Engineer: The target is an alginate lyase 2 domain-containing protein, with this sequence: MQSFGNVTANGKIYLYPALPPADRLWVDENQHVHYWCSVQDDAAGTSQYPRTEGRQTLPGSSESFNWTPGSGRHAMAGRVRVQSAPSSGKVIIGQIHAVNAPNPFLMVTWWSGSVRIESRSSPLGLARTLLEKPVALAQTFEYSVQVDEGGELSVSLNELSANMAVGSGWKKFQFYFKAGAYVIDNKGKASEGGWVVYEEFEVVG

The starting minibinder is: LNLNKKYTIEPTGEEAKELLSALQAALASKDKDKKKDMLDRITETLTGAITKAIFGKGTDAWPSDDDNN

A model of the two together, with the target as the first chain:
Amino acid sequence: MQSFGNVTANGKIYLYPALPPADRLWVDENQHVHYWCSVQDDAAGTSQYPRTEGRQTLPGSSESFNWTPGSGRHAMAGRVRVQSAPSSGKVIIGQIHAVNAPNPFLMVTWWSGSVRIESRSSPLGLARTLLEKPVALAQTFEYSVQVDEGGELSVSLNELSANMAVGSGWKKFQFYFKAGAYVIDNKGKASEGGWVVYEEFEVVG
Amino acid sequence: LNLNKKYTIEPTGEEAKELLSALQAALASKDKDKKKDMLDRITETLTGAITKAIFGKGTDAWPSDDDNN
Repeated sequence: MQSFGNVTANGKIYLYPALPPADRLWVDENQHVHYWCSVQDDAAGTSQYPRTEGRQTLPGSSESFNWTPGSGRHAMAGRVRVQSAPSSGKVIIGQIHAVNAPNPFLMVTWWSGSVRIESRSSPLGLARTLLEKPVALAQTFEYSVQVDEGGELSVSLNELSANMAVGSGWKKFQFYFKAGAYVIDNKGKASEGGWVVYEEFEVVG
Repeated sequence: LNLNKKYTIEPTGEEAKELLSALQAALASKDKDKKKDMLDRITETLTGAITKAIFGKGTDAWPSDDDNN
């Protein structure tokens, strides 16, 4: 995914054009993008949990791409499946995060047989579920998240959709997208983890 | 804690009321799964705030955005 030129895997950060090991991030014969993160992988920085996760950059670059909510149209969409999950049952597969913020603005999470799209109305507010749908392991689903020129968040999860304004407390931050396998578990055998497969993925803006 | 860093974020009165109300609701809940879910969400939120106050970088340590090279 060229717009996600920087990848965290097993506690290390790989800057475009460097890639993590092929057993953490690979493209299969059908052009599906695989993310694998073991529960025994190292966490990066001050994080508690491990990830194999891409960070939005300028296309074909290691340069971070950040955007002010409301300054343009910014969207991320995927056709994706979770092939395996850790014992906690929780894997974050997509995010809208903010530079120097305490918490993410939005998370797309597979959790114990459901997908949730959750967002915070303010940086220290609780995450609230905007959309939720039962989704089994290995079952493909589609999601989209968008912040437009009016500062409106629009989300979809299969046939479901919702909209809300980006809260004013977020307006002093710059946002960026993340996608991959962020495994909310750090216990178990090395063979336990999150395996996320993006069949299609698109970033606009 | 040194809260005078450029990254310091304090809860608004509304955020503080929301967190307290959620904690009170969680402690009163008879639904074990909903109680755990709500307590986990509160913990996640507070962990983000505490990590940022101590380290000045929030919960995402991506080096290009946080001067972590």

Analyst: All structures and outcomes here are computed rather than measured, with each effect judged by comparing predicted interfaces.

Engineer: How is binding affected by tryptophan in place of the binder's Arg41?

Analyst: Very negatively, by prediction. Arg41, on the second helix, forms a salt bridge with the target's Glu118, despite lying near the target's positively charged Arg116. With tryptophan, the binder has no reliable modelled placement, so its new contacts are unknown. Lost charge pairing and added bulk are both plausible causes. The starting design remains the current lead.

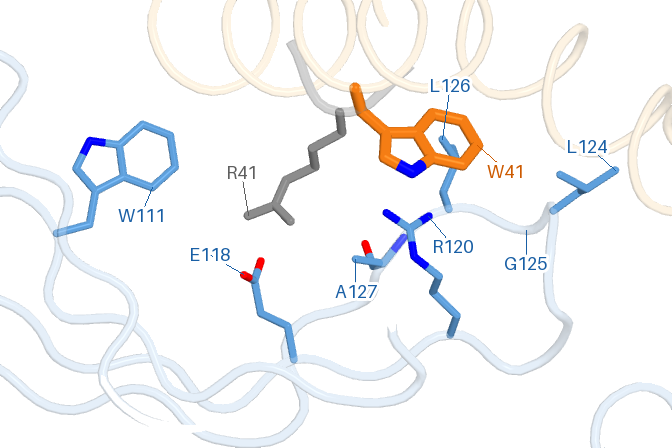
Tryptophan (orange) in place of binder Arg41 (gray), with the mutant laid onto the earlier pose and target residues, including Glu118, Arg120 and Ala127, in blue. These views use one predicted model apiece and draw its polar contacts as dashes; a bond that most other predictions lack is treated as absent in the text.

Engineer: Does glutamate in place of Lys52 make the binder stick better?

Analyst: No, predicted binding stays roughly where it was. Lys52, also on the second helix, hydrogen-bonds to the backbone of target Asn100 and rests against that residue and target Pro102. Glutamate keeps only the Pro102 contact. Since even reversing the charge makes little difference, neither the charge nor that hydrogen bond seems essential here. Lysine stays.

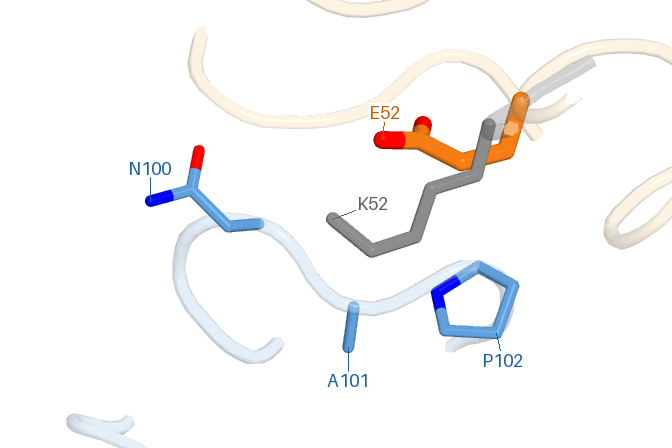
Glutamate in place of binder Lys52, with target Asn100, Ala101 and Pro102.

Engineer: Is asparagine in place of the binder's Asp65 predicted to strengthen or weaken binding?

Analyst: Neither; predicted binding stays about the same. Asp65, in the loop that forms the binder's tail, makes a salt bridge with target Arg55 and touches target Val99. Neutral asparagine has no lasting contact with the target, which suggests those interactions add little in this pose. The swap is set aside.

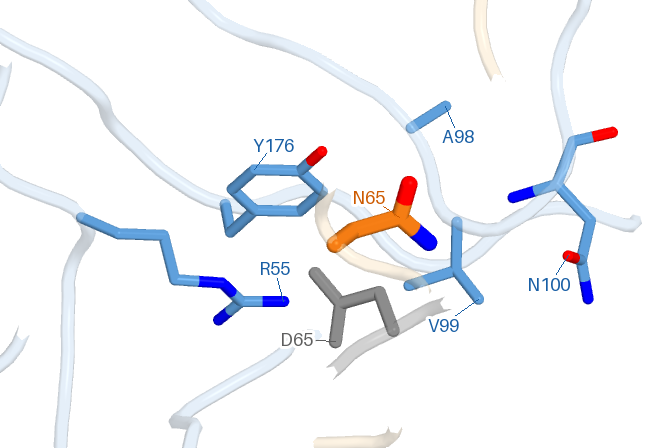
Asparagine in place of binder Asp65, with the old binder laid onto the new pose near target Arg55, Val99 and Tyr176.

Engineer: Is binding better with tyrosine in place of the binder's Trp62, or not?

Analyst: Not better; the prediction is essentially unchanged. Trp62, another tail residue, lies against target Ile13, while the smaller tyrosine finds no consistent partner. That hydrophobic contact appears dispensable. The starting design is still the current lead.

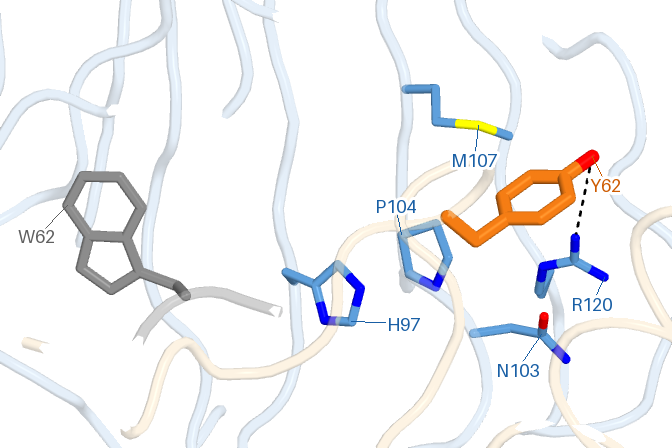
Tyrosine in place of binder Trp62, with the old binder laid onto the new pose near target His97, Pro104 and Met107.

Engineer: Aspartate in place of that same Trp62: good idea or bad idea for binding?

Analyst: Good idea; predicted affinity rises. The pose shifts, and Asp62 trades the target's Ile13 for its Arg55, Tyr176 and Lys178, using its own backbone to hydrogen-bond to Tyr176. Binder Asp60 also engages, touching target Pro104 and bonding through its backbone to target Arg51 and Lys178.

A small acidic residue may suit this largely basic patch better than an aromatic ring, even with the target's negative Glu53 nearby. The benefit could also come from the wider rearrangement. This mutant becomes the current lead.

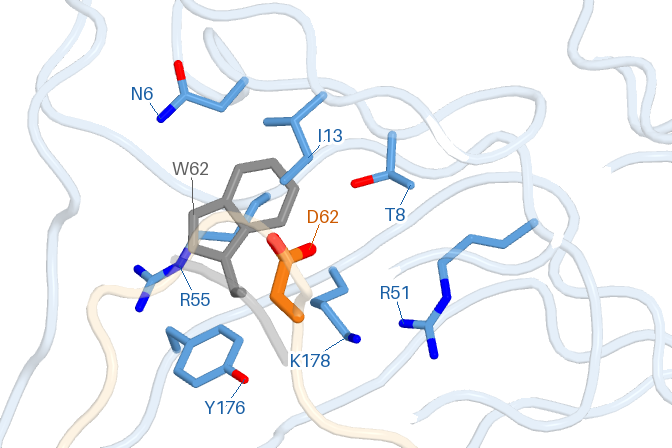
Aspartate in place of binder Trp62, with target Ile13, Arg55, Tyr176 and Lys178.

Engineer: What does aspartate in place of the binder's Pro63 do to binding?

Analyst: It lowers predicted binding. Pro63 nestles against the target's Ile13, Ala44 and Arg51, whereas aspartate only grazes Ile13. Next door in the tail, binder Asp62 loses its hold on target Arg55 and Tyr176. Proline probably supplies both a nonpolar surface and a restricted backbone that positions its neighbour, and it is retained.

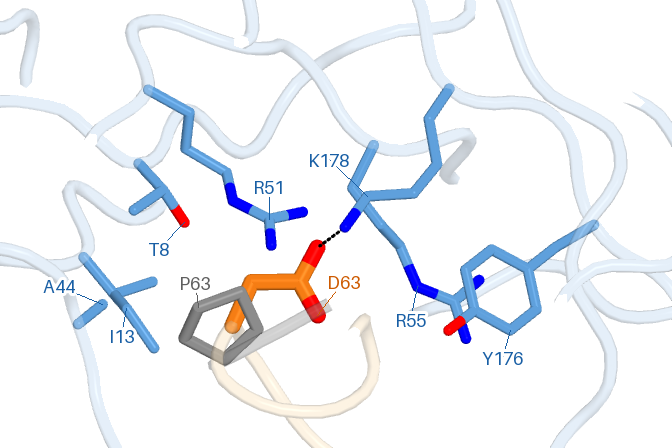
Aspartate in place of binder Pro63, with target Ile13, Ala44, Arg51 and Tyr176.

Engineer: Does the binder hold on better with valine in place of its Asp60?

Analyst: No, modelled binding gets worse. Besides its backbone bonds to target Arg51 and Lys178, Asp60 touches target Pro104 and Tyr182 and hydrogen-bonds to the latter. Valine, whose side chain cannot hydrogen-bond, makes no stable contact.

The pose shifts, and binder Lys52 and Ala61 lose hydrogen bonds to target Asn100 and His97, respectively. New contacts, including a salt bridge from binder Asp66 to target Arg55, apparently fail to compensate. Asp60 looks like an anchor for the tail, and it stays.

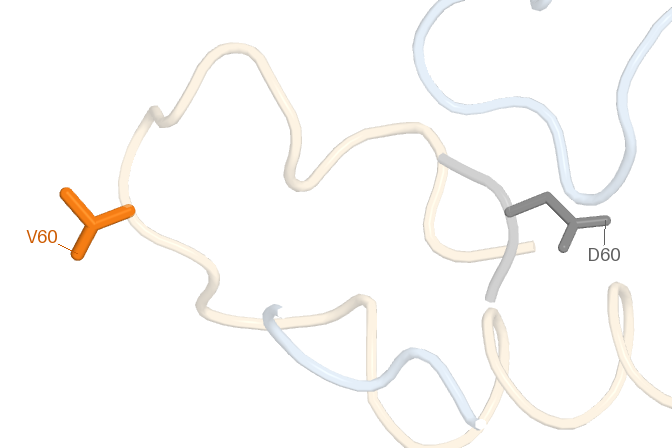
Valine in place of binder Asp60, with the old binder laid onto the new pose and no target residue close enough to draw.

Engineer: Should tyrosine in place of the binder's Lys57 strengthen or weaken binding?

Analyst: It is predicted to weaken it. Lys57, in the loop just past the second helix, only brushes target Thr46, and tyrosine sits just as loosely by target Asn100 and Pro102. But the pose moves. Binder Asp67 and Asn69 gain contacts, while binder Asp60 lets go of target Arg51 and Pro104, and binder Lys52 loses its hydrogen bond to Asn100. The contacts at position 57 explain little, so the cost may lie in that rearrangement. The current lead keeps lysine.

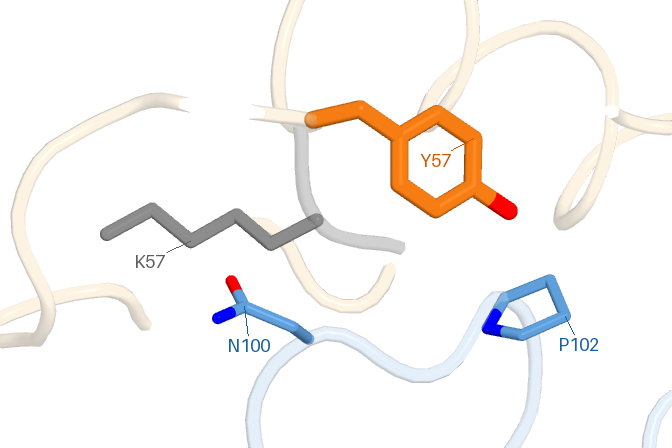
Tyrosine in place of binder Lys57, with the old binder laid onto the new pose near target Asn100 and Pro102.

Engineer: With proline in place of the binder's Thr59, is binding better or not?

Analyst: Better, yes, in the prediction. This tail residue's backbone hydrogen-bonds to target Ser47, Arg51 and Tyr182, and proline keeps the bonds to Arg51 and Tyr182. The gains lie around it: the backbones of binder Lys57 and Ala61 now bond to target Thr46 and Arg51, respectively, and binder Asp60 reaches target Met107. Proline's ring limits backbone rotation, which may hold the loop in a shape that fits the target. The swap joins Asp62 in the current lead.

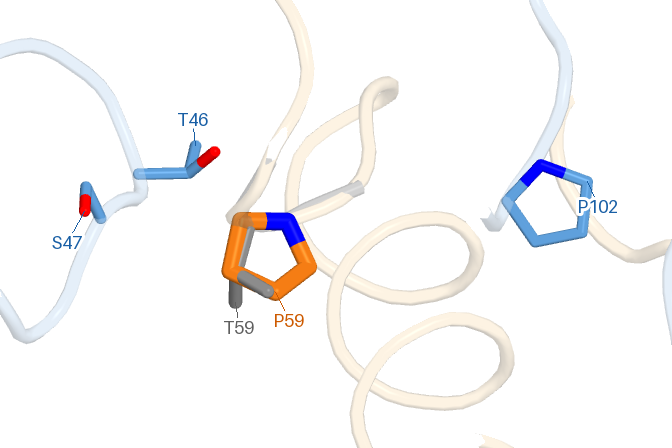
Proline in place of binder Thr59, with target Thr46, Ser47 and Pro102.

Engineer: Is serine in place of the binder's Asp66 a good or bad idea?

Analyst: Neither, really. Computed binding holds steady. Neither aspartate nor serine keeps a contact with the target from this spot near the tail's end, so there is probably little to gain or lose. Asp66 stays.

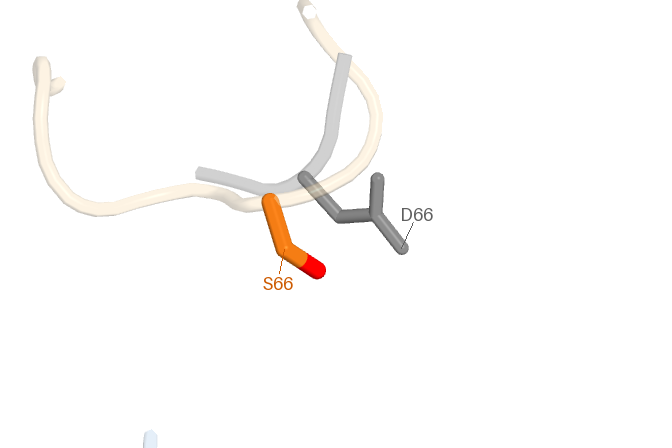
Serine in place of binder Asp66, with no target residue near enough to show.

Engineer: Is isoleucine in place of Pro11 likely to make the binder stickier?

Analyst: Yes, it is predicted to be stickier. Position 11 lies in the loop before the first helix, and both residues lean on target Leu124. With isoleucine, binder Ala49 also meets Leu124, although binder Ile9 leaves target Pro102. A larger hydrophobic side chain may cover that leucine better, or removing proline may let the loop settle differently. The current lead now carries Ile11, Pro59 and Asp62.

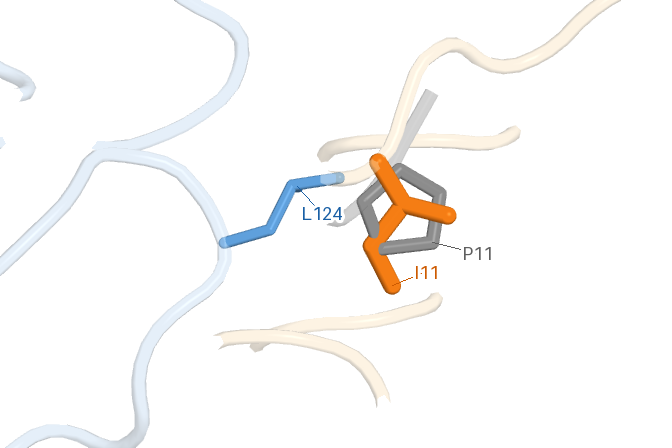
Isoleucine in place of binder Pro11, with target Leu124.

Engineer: How does binding respond to alanine in place of the binder's Pro59?

Analyst: Negatively, according to the prediction. Alanine keeps the backbone bonds to target Arg51 and Tyr182, and exchanges proline's packing against target Ser47 for a backbone hydrogen bond. Binder Pro63 also loses touch with target Gly45. Threonine and alanine both make that Ser47 bond and both trail proline, suggesting that the ring's shape and stiffness matter more than an extra hydrogen bond. Pro59 is kept.

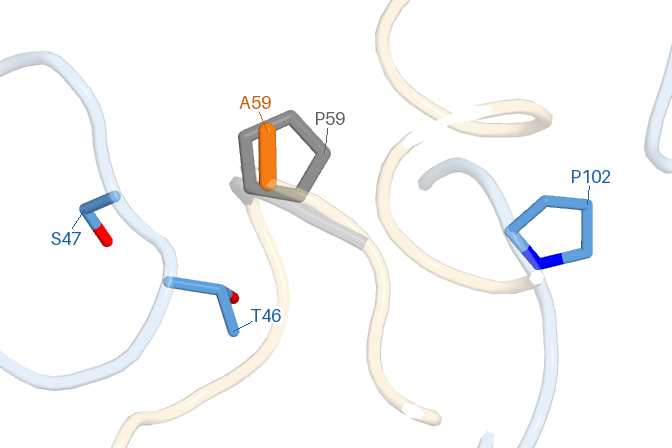
Alanine in place of binder Pro59, with target Thr46, Ser47 and Pro102.

Engineer: Does asparagine in place of the binder's Asp60 improve its grip?

Analyst: No, it makes predicted binding far worse. Asparagine still touches and hydrogen-bonds to target Tyr182, and its backbone bonds to target Arg51, but the contacts with target Pro104, Met107 and Lys178 disappear. Binder Thr45, Pro59 and Ala61 lose contacts too.

The two side chains are nearly the same size, so the likely issue is replacing a negative carboxylate with a neutral amide near basic target residues. That fits the valine result as well, though no salt bridge is modelled here to confirm it. Asp60 remains.

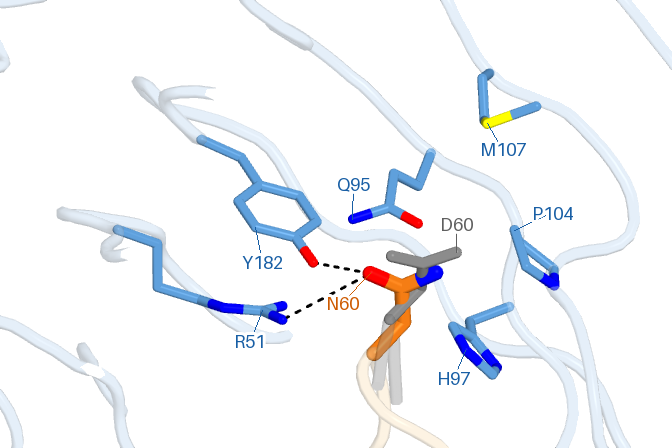
Asparagine in place of binder Asp60, with target Arg51, Pro104, Met107 and Tyr182.

Engineer: Is phenylalanine in place of the binder's Ile11 expected to strengthen or weaken binding?

Analyst: Neither; expected binding is about the same. Phenylalanine rests on target Leu124 as isoleucine does, while binder Ala49 loses its contact there. The position seems to accept either large hydrophobic residue, and the Ala49 contact alone is unlikely to explain isoleucine's advantage over proline. The current lead keeps Ile11.

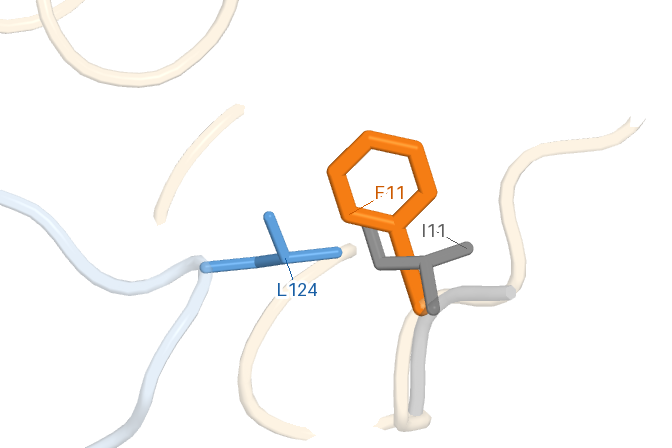
Phenylalanine in place of binder Ile11, with target Leu124.

Engineer: Is binding any better with tryptophan in place of the binder's Glu15?

Analyst: No, it is predicted to be worse. Glu15, on the first helix, sits against target Ser122 and Leu124, hydrogen-bonding to the serine and to the leucine's backbone. Tryptophan keeps the Leu124 interactions but loses Ser122. Binder Ile11 and Ala49 also come off Leu124, and binder Leu19 comes off target Leu126, which binder Thr45 now touches. The bulky ring probably disturbs the surrounding packing as well as costing a polar contact. Glu15 stays.

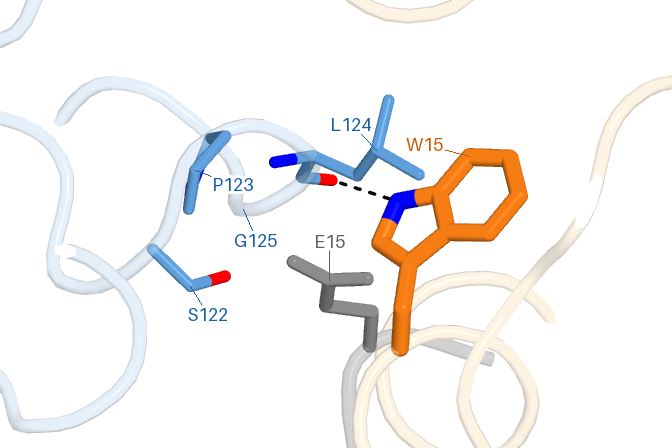
Tryptophan in place of binder Glu15, with target Ser122, Pro123, Leu124 and Gly125.

Engineer: Which design comes out best overall?

Analyst: The one with isoleucine in place of Pro11, proline in place of Thr59 and aspartate in place of Trp62. Its predicted binding is far better than the starting design's, and its interface is modelled with confidence. Its sequence is: LNLNKKYTIEITGEEAKELLSALQAALASKDKDKKKDMLDRITETLTGAITKAIFGKGPDADPSDDDNN

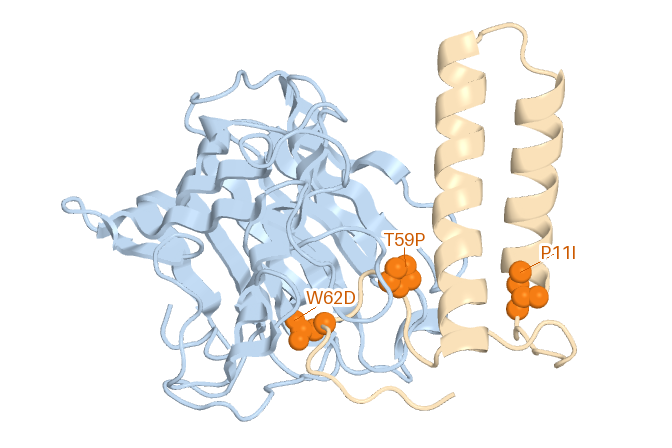
The whole final complex, with the target pale blue, the binder pale orange and the side chains that differ from the start as orange spheres.

Engineer: What does this target want from a binder?

Analyst: The predictions favor a tail that pairs prolines with small acidic residues. Binder Pro59 and Pro63 appear to shape the loop, so that Asp60 meets the target's Pro104, Met107 and Tyr182, and Asp62 meets its Arg55, Tyr176 and Lys178. Much of the hydrogen bonding there runs through the binder's backbone.

Around the target's Leu124, they favor a large hydrophobic residue at binder position 11, either isoleucine or phenylalanine, with binder Glu15 bonding to target Ser122. On the second helix, they favor keeping Arg41 opposite target Glu118. Binder Glu18, Asp37 and Glu44 also form modelled salt bridges with target Arg128, Arg116 and Lys90, respectively, though no swap tests their worth.

Binder positions 52, 65 and 66 each tolerate the one swap tried, although 52 and 65 are tested only before the tail repositions. The predictions argue against tryptophan at 15 or 41, tyrosine at 57, giving up either tail proline, and a neutral residue at 60, even one as similar to aspartate as asparagine.